# Substitutions in a minibinder against a Fodinibius cupin

The target was the Cupin 2 conserved barrel domain-containing protein from Fodinibius.

Target sequence: MSYGHVKSGDRINLQTLREELEVDTTYALVKTDKMEVIRMALHKGKVVDRHTVDSEISVLCLDGEILFHIDSTAETLTKDDWLYLKEGQPFSYSVKEDTILLVTIVFGERESN

Starting binder sequence: MKEELYKELKRILRRYQKGEISDEDYDKMVEALLKNIAEYLDSDKEAQEVAKKIGKEVGLSASQTFLLIMELVSKRPR

The two are predicted to dock like this:
Amino acid sequence: MSYGHVKSGDRINLQTLREELEVDTTYALVKTDKMEVIRMALHKGKVVDRHTVDSEISVLCLDGEILFHIDSTAETLTKDDWLYLKEGQPFSYSVKEDTILLVTIVFGERESN
Amino acid sequence: MKEELYKELKRILRRYQKGEISDEDYDKMVEALLKNIAEYLDSDKEAQEVAKKIGKEVGLSASQTFLLIMELVSKRPR
Repeated sequence: MSYGHVKSGDRINLQTLREELEVDTTYALVKTDKMEVIRMALHKGKVVDRHTVDSEISVLCLDGEILFHIDSTAETLTKDDWLYLKEGQPFSYSVKEDTILLVTIVFGERESN
Repeated sequence: MKEELYKELKRILRRYQKGEISDEDYDKMVEALLKNIAEYLDSDKEAQEVAKKIGKEVGLSASQTFLLIMELVSKRPR
């Protein structure tokens, strides 16, 4: 089974993405002009300060534990939790345990404030 | 030394934006380069700041800049 080489119509099994031999392997599964889908590996303790993205984002937690701060709330994602972030939504995160995410980003045609 | 790495990253990003580098070649070049850059970064905050600066200088979208942040942060040792 080949990972990181996705063609139209290829099936990807999520359990296979969880079972990668190297925990810190991050790579794109799909990269087109309109979207990118990424298997993202994050070590415990990683932090991204508040950021906004001019795209719609979905985050599926495949394994681990990651805390997202969104506006005045916080959402902890563990295995099989899924989170949607609208275009321009401010967020930050901190990785509580070694985590694997499936991140989908749908690109806008232009950046706007 | 790290400044030369930043310069090379910007060059590769600009060529990719112009369609001059295939997706496969880009992925290989950027992977190796980000690994090397990450060794010079002292914190995740610095990684985020460097990625934002490079994104601004190259003209990356906010989404592309976020991806650069995520990759660079992920490549730093704990």

All structures and outcomes described here were computed, and none came from an experiment.

## Helix 4 and its flanks

Provided D44E+I69T+R76P was present, the binder's predicted hold on the target loosened. In the starting binder, Asp44 in helix 3 had formed a salt bridge with target Lys46, and Arg76 in the tail had hydrogen-bonded to that lysine through its backbone. Ile69 in helix 4 had rested against target Val48. Proline lacks a backbone NH, which may have mattered, but the mutant could not be placed reliably, so the starting design remained the parent sequence.

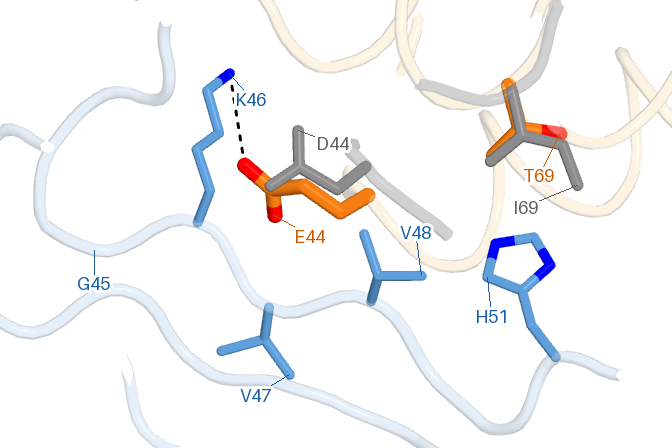
D44E and I69T near target Lys46, Val47 and Val48, with old side chains in gray, new ones in orange and target residues in blue. Only one of the repeated predictions is pictured each time, with dashes for its possible hydrogen bonds; the description keeps to bonds found in a majority of the models.

Swapping in F66L+M70D left a far weaker predicted binder, with no dependable placement. In helix 4, Phe66 had lain against target His51, Val53, Phe91 and Ile105, and Met70 against Met40, Leu42 and Tyr93. Shrinking one side chain and putting a charge on the other probably suited this largely hydrophobic surface poorly. Neither substitution was kept.

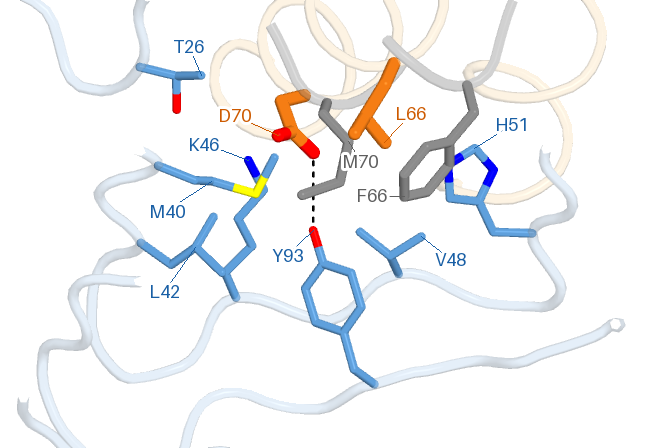
F66L and M70D beside target Met40, Leu42, His51 and Tyr93.

After Q64R+K75F, the binder was predicted to bind more tightly. Neither helix 4 position had made a lasting contact before. Arg64 now formed a salt bridge with target Glu36 and lay against Phe107, while Phe75 only grazed target Thr26. Arginine's long stem and charged tip suit an aromatic ring beside an acid, making it the likelier contributor, although it was not tested alone. This mutant became the parent sequence.

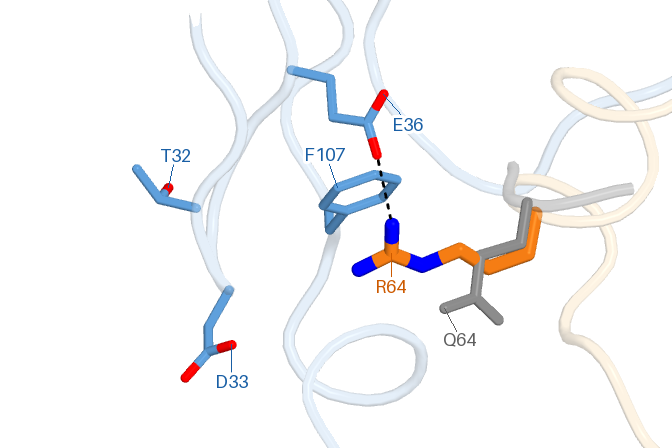
Q64R with target Glu36 and Phe107.

What E31M+A62S+E71F produced was tighter predicted binding. At the start of helix 4, Ala62 had only brushed the target loop around Asp54, whereas Ser62 hydrogen-bonded to that residue's side chain and backbone. Further along, Phe71 settled against target Thr26 and Ile38, which the glutamate had not engaged. Binder position 31, in helix 2, made no stable contact either way. The new polar and nonpolar contacts may together have outweighed a lost salt bridge between binder Asp27 and target Lys31. All three substitutions were carried forward.

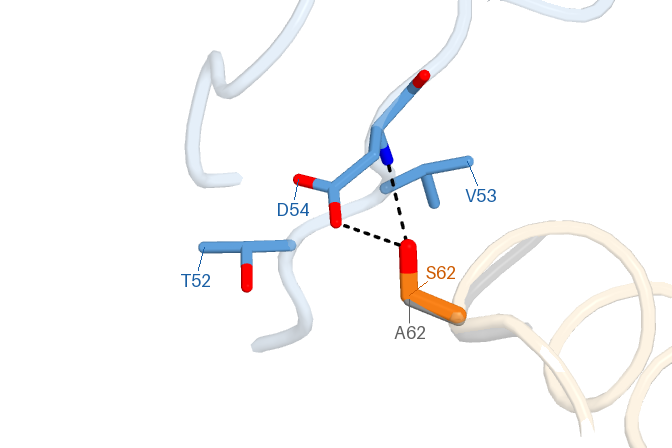
A62S next to target Thr52, Val53 and Asp54.

With Q48L+S62E+S63A, the binder was expected to bind about as before. In helix 3, Leu48 lost the glutamine's hydrogen bond to the backbone of target Asp49 but touched His51. Glu62 added contacts with target Thr52 and Val53, while bringing its negative charge close to Asp54. Ala63 gave up the serine's bond to target Ser55 but made a backbone bond to Asp54. Gains and losses may have cancelled, and the parent sequence was retained.

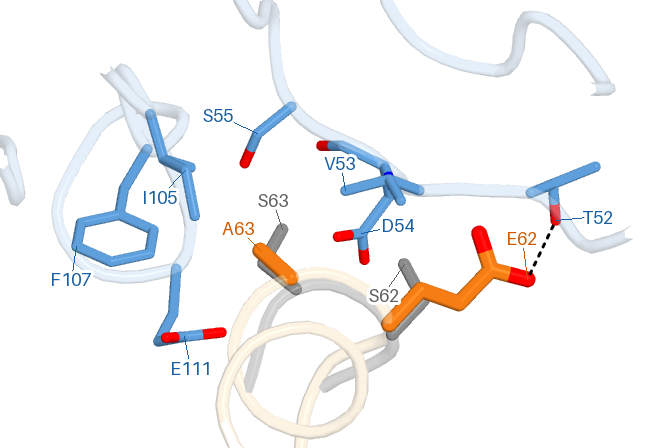
S62E and S63A near target Thr52, Asp54, Ser55 and Phe107.

## The face of helix 4

Provided I69F+S74I was present, the modelled grip on the target slackened. Phe69 reached target His51 as well as Val48. Ile74 traded the serine's hydrogen bonds to target Thr26 and the Ala41 backbone for contact with Thr26, Met40 and Leu42. Meanwhile, binder Asp44 and Gln48 lost their bonds to the target backbone, suggesting that the added bulk displaced helix 3. The pair was dropped.

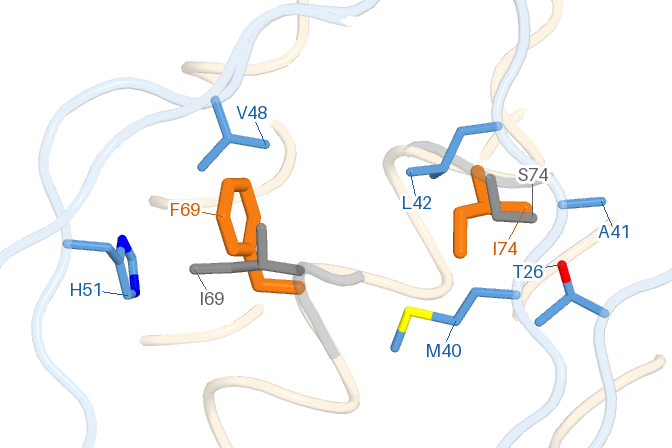
S74I and I69F against target Thr26, Met40, Leu42, Val48 and His51.

Swapping in F66Y+R78Q gave a stronger predicted binder. Tyr66 kept the ring against target His51, Val53 and Phe91 but let go of Ile57 and Ile105, and its hydroxyl showed no hydrogen bond. At the binder's C-terminus, Arg78 had merely skimmed target Lys46, whereas Gln78 lay against His43 and bonded to the Lys44 backbone. A neutral amide may suit that lysine-rich stretch better than another positive charge, though the two effects were not separated. This mutant became the parent sequence.

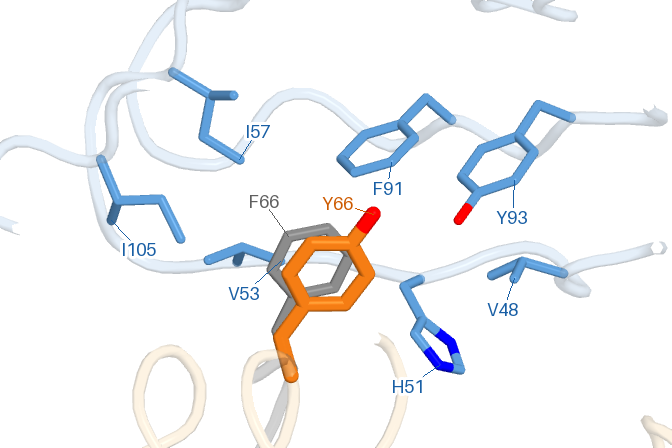
F66Y among target His51, Val53, Ile57, Phe91 and Ile105.

After L67I+S74A, the binder was computed to bind more tightly. Ile67 kept the leucine's contacts with target Glu36, Ile105 and Phe107 and added Ile38, so its branched shape may have fitted the strand surface better. Ala74 stayed against target Thr26 without the serine's hydrogen bonds, which suggested that those bonds were dispensable. Binder Gln48 also gained contact with target His51. Both substitutions joined the parent sequence.

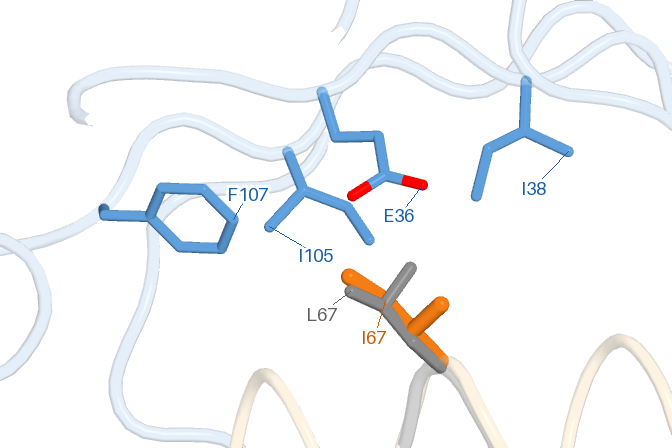
L67I with target Glu36, Ile38, Ile105 and Phe107.

## Helices 1 and 2

What Y6R+A32E produced was essentially unaltered predicted binding. Binder position 6 in helix 1 and position 32 in helix 2 had no persistent contact with the target before or after, which probably explained why new charges were tolerated. Elsewhere, binder Asp27 regained its salt bridge with target Lys31, and binder Gln48 slipped off target His51. The parent sequence stayed as it was.

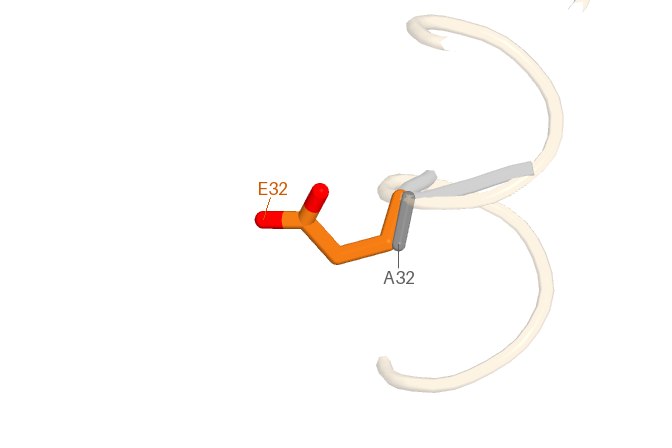
A32E, with no target residue close enough to be drawn.

With L33A+L34M, the binder was expected to bind much as the parent sequence did. Neither helix 2 position engaged the target with its old or new side chain. The salt bridge between binder Asp27 and target Lys31 appeared again, and binder Met31 touched target Tyr27, but these peripheral contacts brought no evident benefit. The substitutions were not kept.

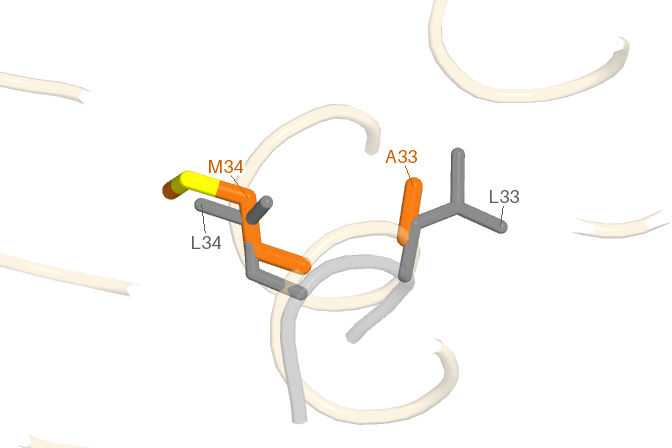
L33A and L34M, with no target residue within drawing range.

## Polar edges and the Thr26 patch

Provided Q48D+R64A was present, the binder's predicted hold weakened. Gln48 had hydrogen-bonded to the backbone of target Val47 and Asp49 while lying along Val48, Asp49 and His51. The shorter Asp48 bonded only to His51. Ala64 lost the arginine's salt bridge to target Glu36 and its contact with Phe107, leaving a faint touch on Asn113. Either loss could have accounted for the decline, and the parent sequence was retained.

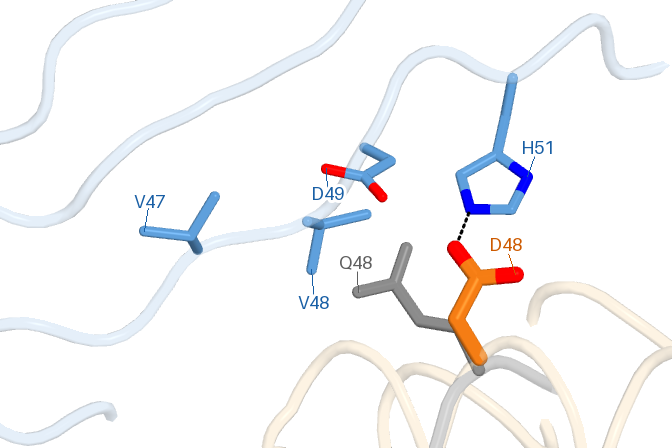
Q48D beside target Val47, Val48, Asp49 and His51.

Swapping in F71T+A74T made for a much weaker predicted binder. Phe71 had covered target Thr26, Tyr27 and Ile38, and the small Thr71 held on to none of them. Thr74 hydrogen-bonded to target Thr26 and touched Leu42, but this did not rescue the mutant. Loss of the ring, crowding at position 74, or both could have been responsible. The mutant was discarded.

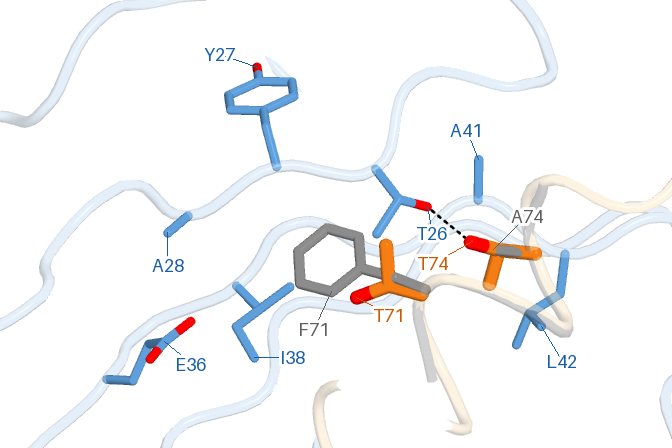
A74T and F71T near target Thr26, Tyr27, Ile38 and Leu42.

After D27S+R76H, the binder was predicted to bind far more loosely, and its position on the target became uncertain. In the parent sequence, Asp27 in helix 2 had hydrogen-bonded to target His5. Arg76 had made its backbone bond to target Lys46 despite their like charges. Histidine could in principle make the same backbone bond, so the contacts did not explain so large a drop. Neither substitution was adopted.

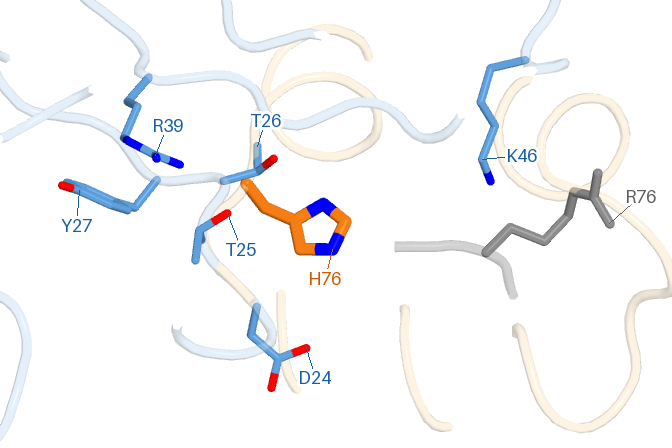
R76H near target Asp24, Thr26 and Lys46, with the mutant laid onto the parent sequence's pose.

What Q48R+F71N produced was much weaker predicted binding. Like the aspartate before it, Arg48 bonded to target His51 in place of the glutamine's backbone bonds and close packing. Asn71 scarcely reached target Thr26 and left Tyr27 and Ile38 uncovered. A small polar amide was probably a poor replacement for a broad nonpolar ring, though both positions lost contacts. The parent sequence stood.

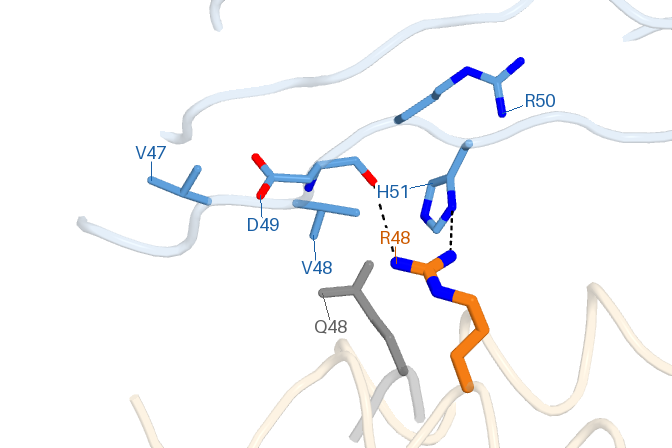
Q48R alongside target Val47, Asp49, Arg50 and His51.

With K35H+A74N+R76Y, the binder was expected to bind far less avidly, and it shifted on the target. Binder position 35, in helix 2, had no lasting contact either way. Tyr76 preserved the backbone bond to target Lys46, but Asn74 lost the alanine's contact with target Thr26, and binder Asp44 lost its salt bridge to Lys46. Asparagine may have been too large for its site, although the shift could not be traced to one substitution. None was kept.

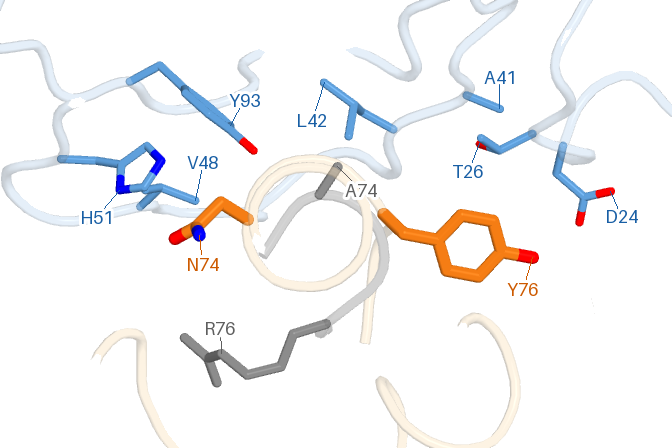
A74N and R76Y near target Asp24, Thr26, Ala41 and Leu42, with the old binder laid onto the new pose.

## Helix 2 and the middle of helix 4

Provided D27Y+M70V was present, the predicted hold on the target loosened greatly, and no trustworthy complex emerged. Binder Asp27 had bonded to target His5, and Met70 had stretched to target Ile38, Met40 and Val103. Valine is hydrophobic but probably too short to fill that space, while tyrosine replaced a small acid with a bulky ring. Their effects could not be separated, and the parent sequence was unchanged.

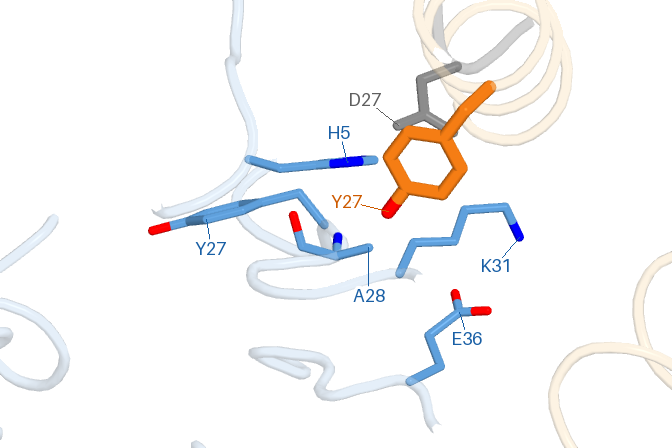
D27Y near target His5, Tyr27 and Lys31, with the mutant laid onto the parent sequence's pose.

Swapping in K35Y+A74Q left a far weaker predicted binder. Tyr35, like the lysine, did not engage the target. Gln74 left target Thr26 to bond with the Ala41 backbone and touch Leu42, while binder Asp44, Gln48 and Lys52 all lost packing against the target. As with the other large residues at position 74, the new side chain may have wedged the binder out of place. The pair was dropped.

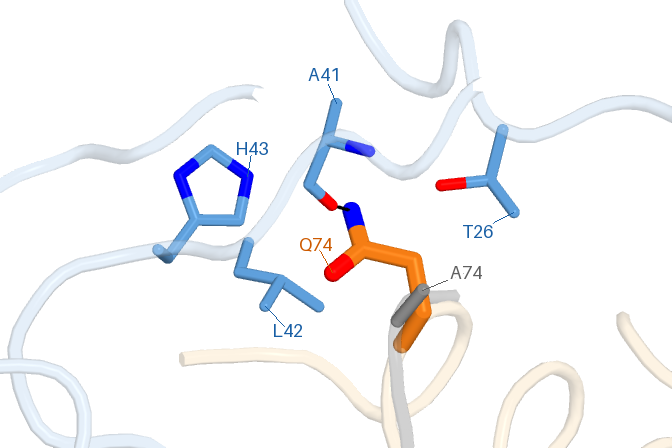
A74Q with target Thr26, Ala41, Leu42 and His43.

After D44Q+S62I+F71L, the binder was computed to bind much more loosely and had no reliable placement. Gln44 lacked the charge that had paired with target Lys46, Ile62 lacked the hydroxyl suited to target Asp54, and Leu71 lacked the ring that had spanned target Thr26, Tyr27 and Ile38. Any of these could have contributed. The parent sequence was retained.

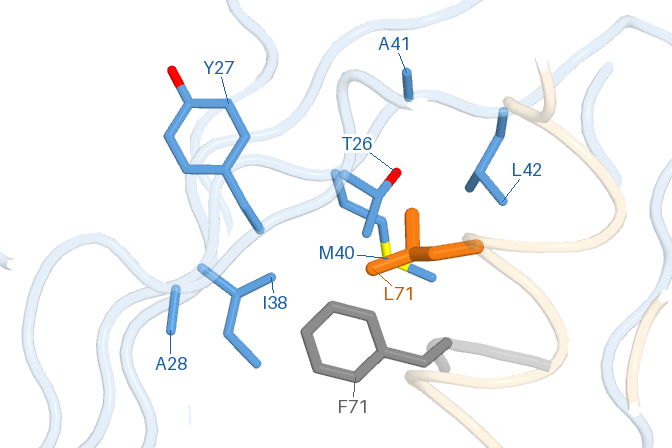
F71L near target Thr26, Tyr27 and Ile38, with the mutant laid onto the parent sequence's pose.

What K35E+F71L produced was far weaker predicted binding. Glu35 made no stable contact, and Leu71 only grazed target Thr26, suggesting that hydrophobicity without the ring's reach was insufficient. Binder Asp44 also left target Lys46 and ended up near the like-charged Asp49. An indirect effect of reversing the charge at position 35 could not be excluded. This mutant was not kept.

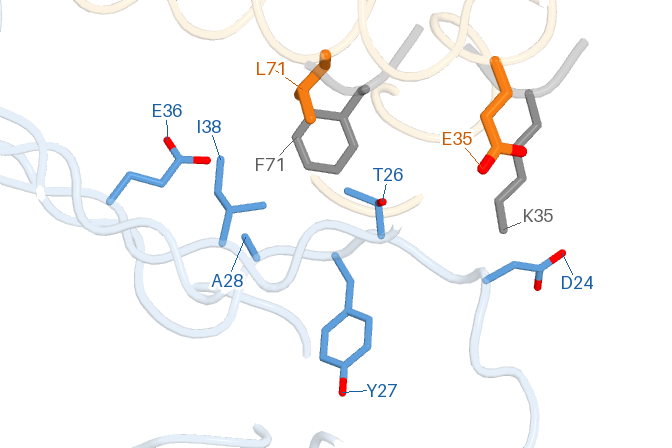
F71L and K35E, shown with target Thr26, Tyr27 and Ile38.

## What the target favored

The best design carried E31M+A62S+Q64R+F66Y+L67I+E71F+S74A+K75F+R78Q. It had a confidently modelled interface and was predicted to bind far better than the starting binder.

Final binder sequence: MKEELYKELKRILRRYQKGEISDEDYDKMVMALLKNIAEYLDSDKEAQEVAKKIGKEVGLSSSRTYILIMFLVAFRPQ

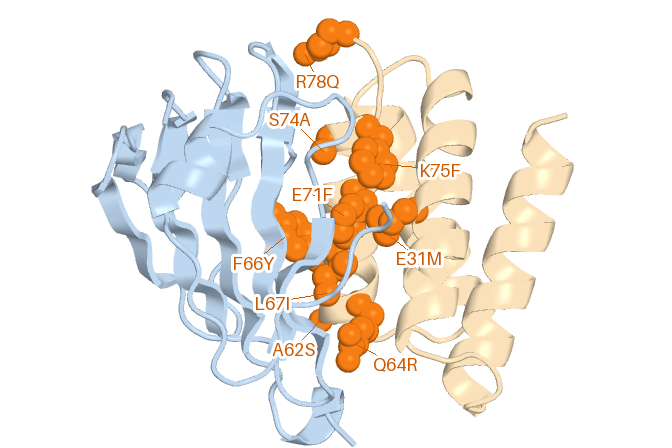
The whole final complex, with the target in pale blue, the binder in pale orange and side chains that differ from the start as orange spheres.

The predictions favored a largely nonpolar face on helix 4. This meant an aromatic ring at binder position 66 against target His51, Val53 and Phe91, isoleucine at 67 against Ile38 and Ile105, a long methionine at 70 reaching Met40 and Val103, and phenylalanine at 71 across Thr26, Tyr27 and Ile38. Binder position 74 did best when small, with alanine in the preferred design.

Around that core, the predictions favored matched polar partners: binder Asp44 for target Lys46, binder Gln48 for the backbone of target Val47 and Asp49, binder Ser62 for target Asp54, binder Arg64 for target Glu36, and neutral binder Gln78 beside target His43 and Lys44. Changes at binder positions 6 and 32 to 34 were tolerated.

The predictions argued against shortening or charging Met70, giving up the ring at 71, placing anything larger than serine at 74, or charging position 48. Every mutant that replaced binder Asp27, Lys35, Asp44 or Arg76 also fared worse. Because substitutions always came in groups, these preferences remained inferences from their combined effects.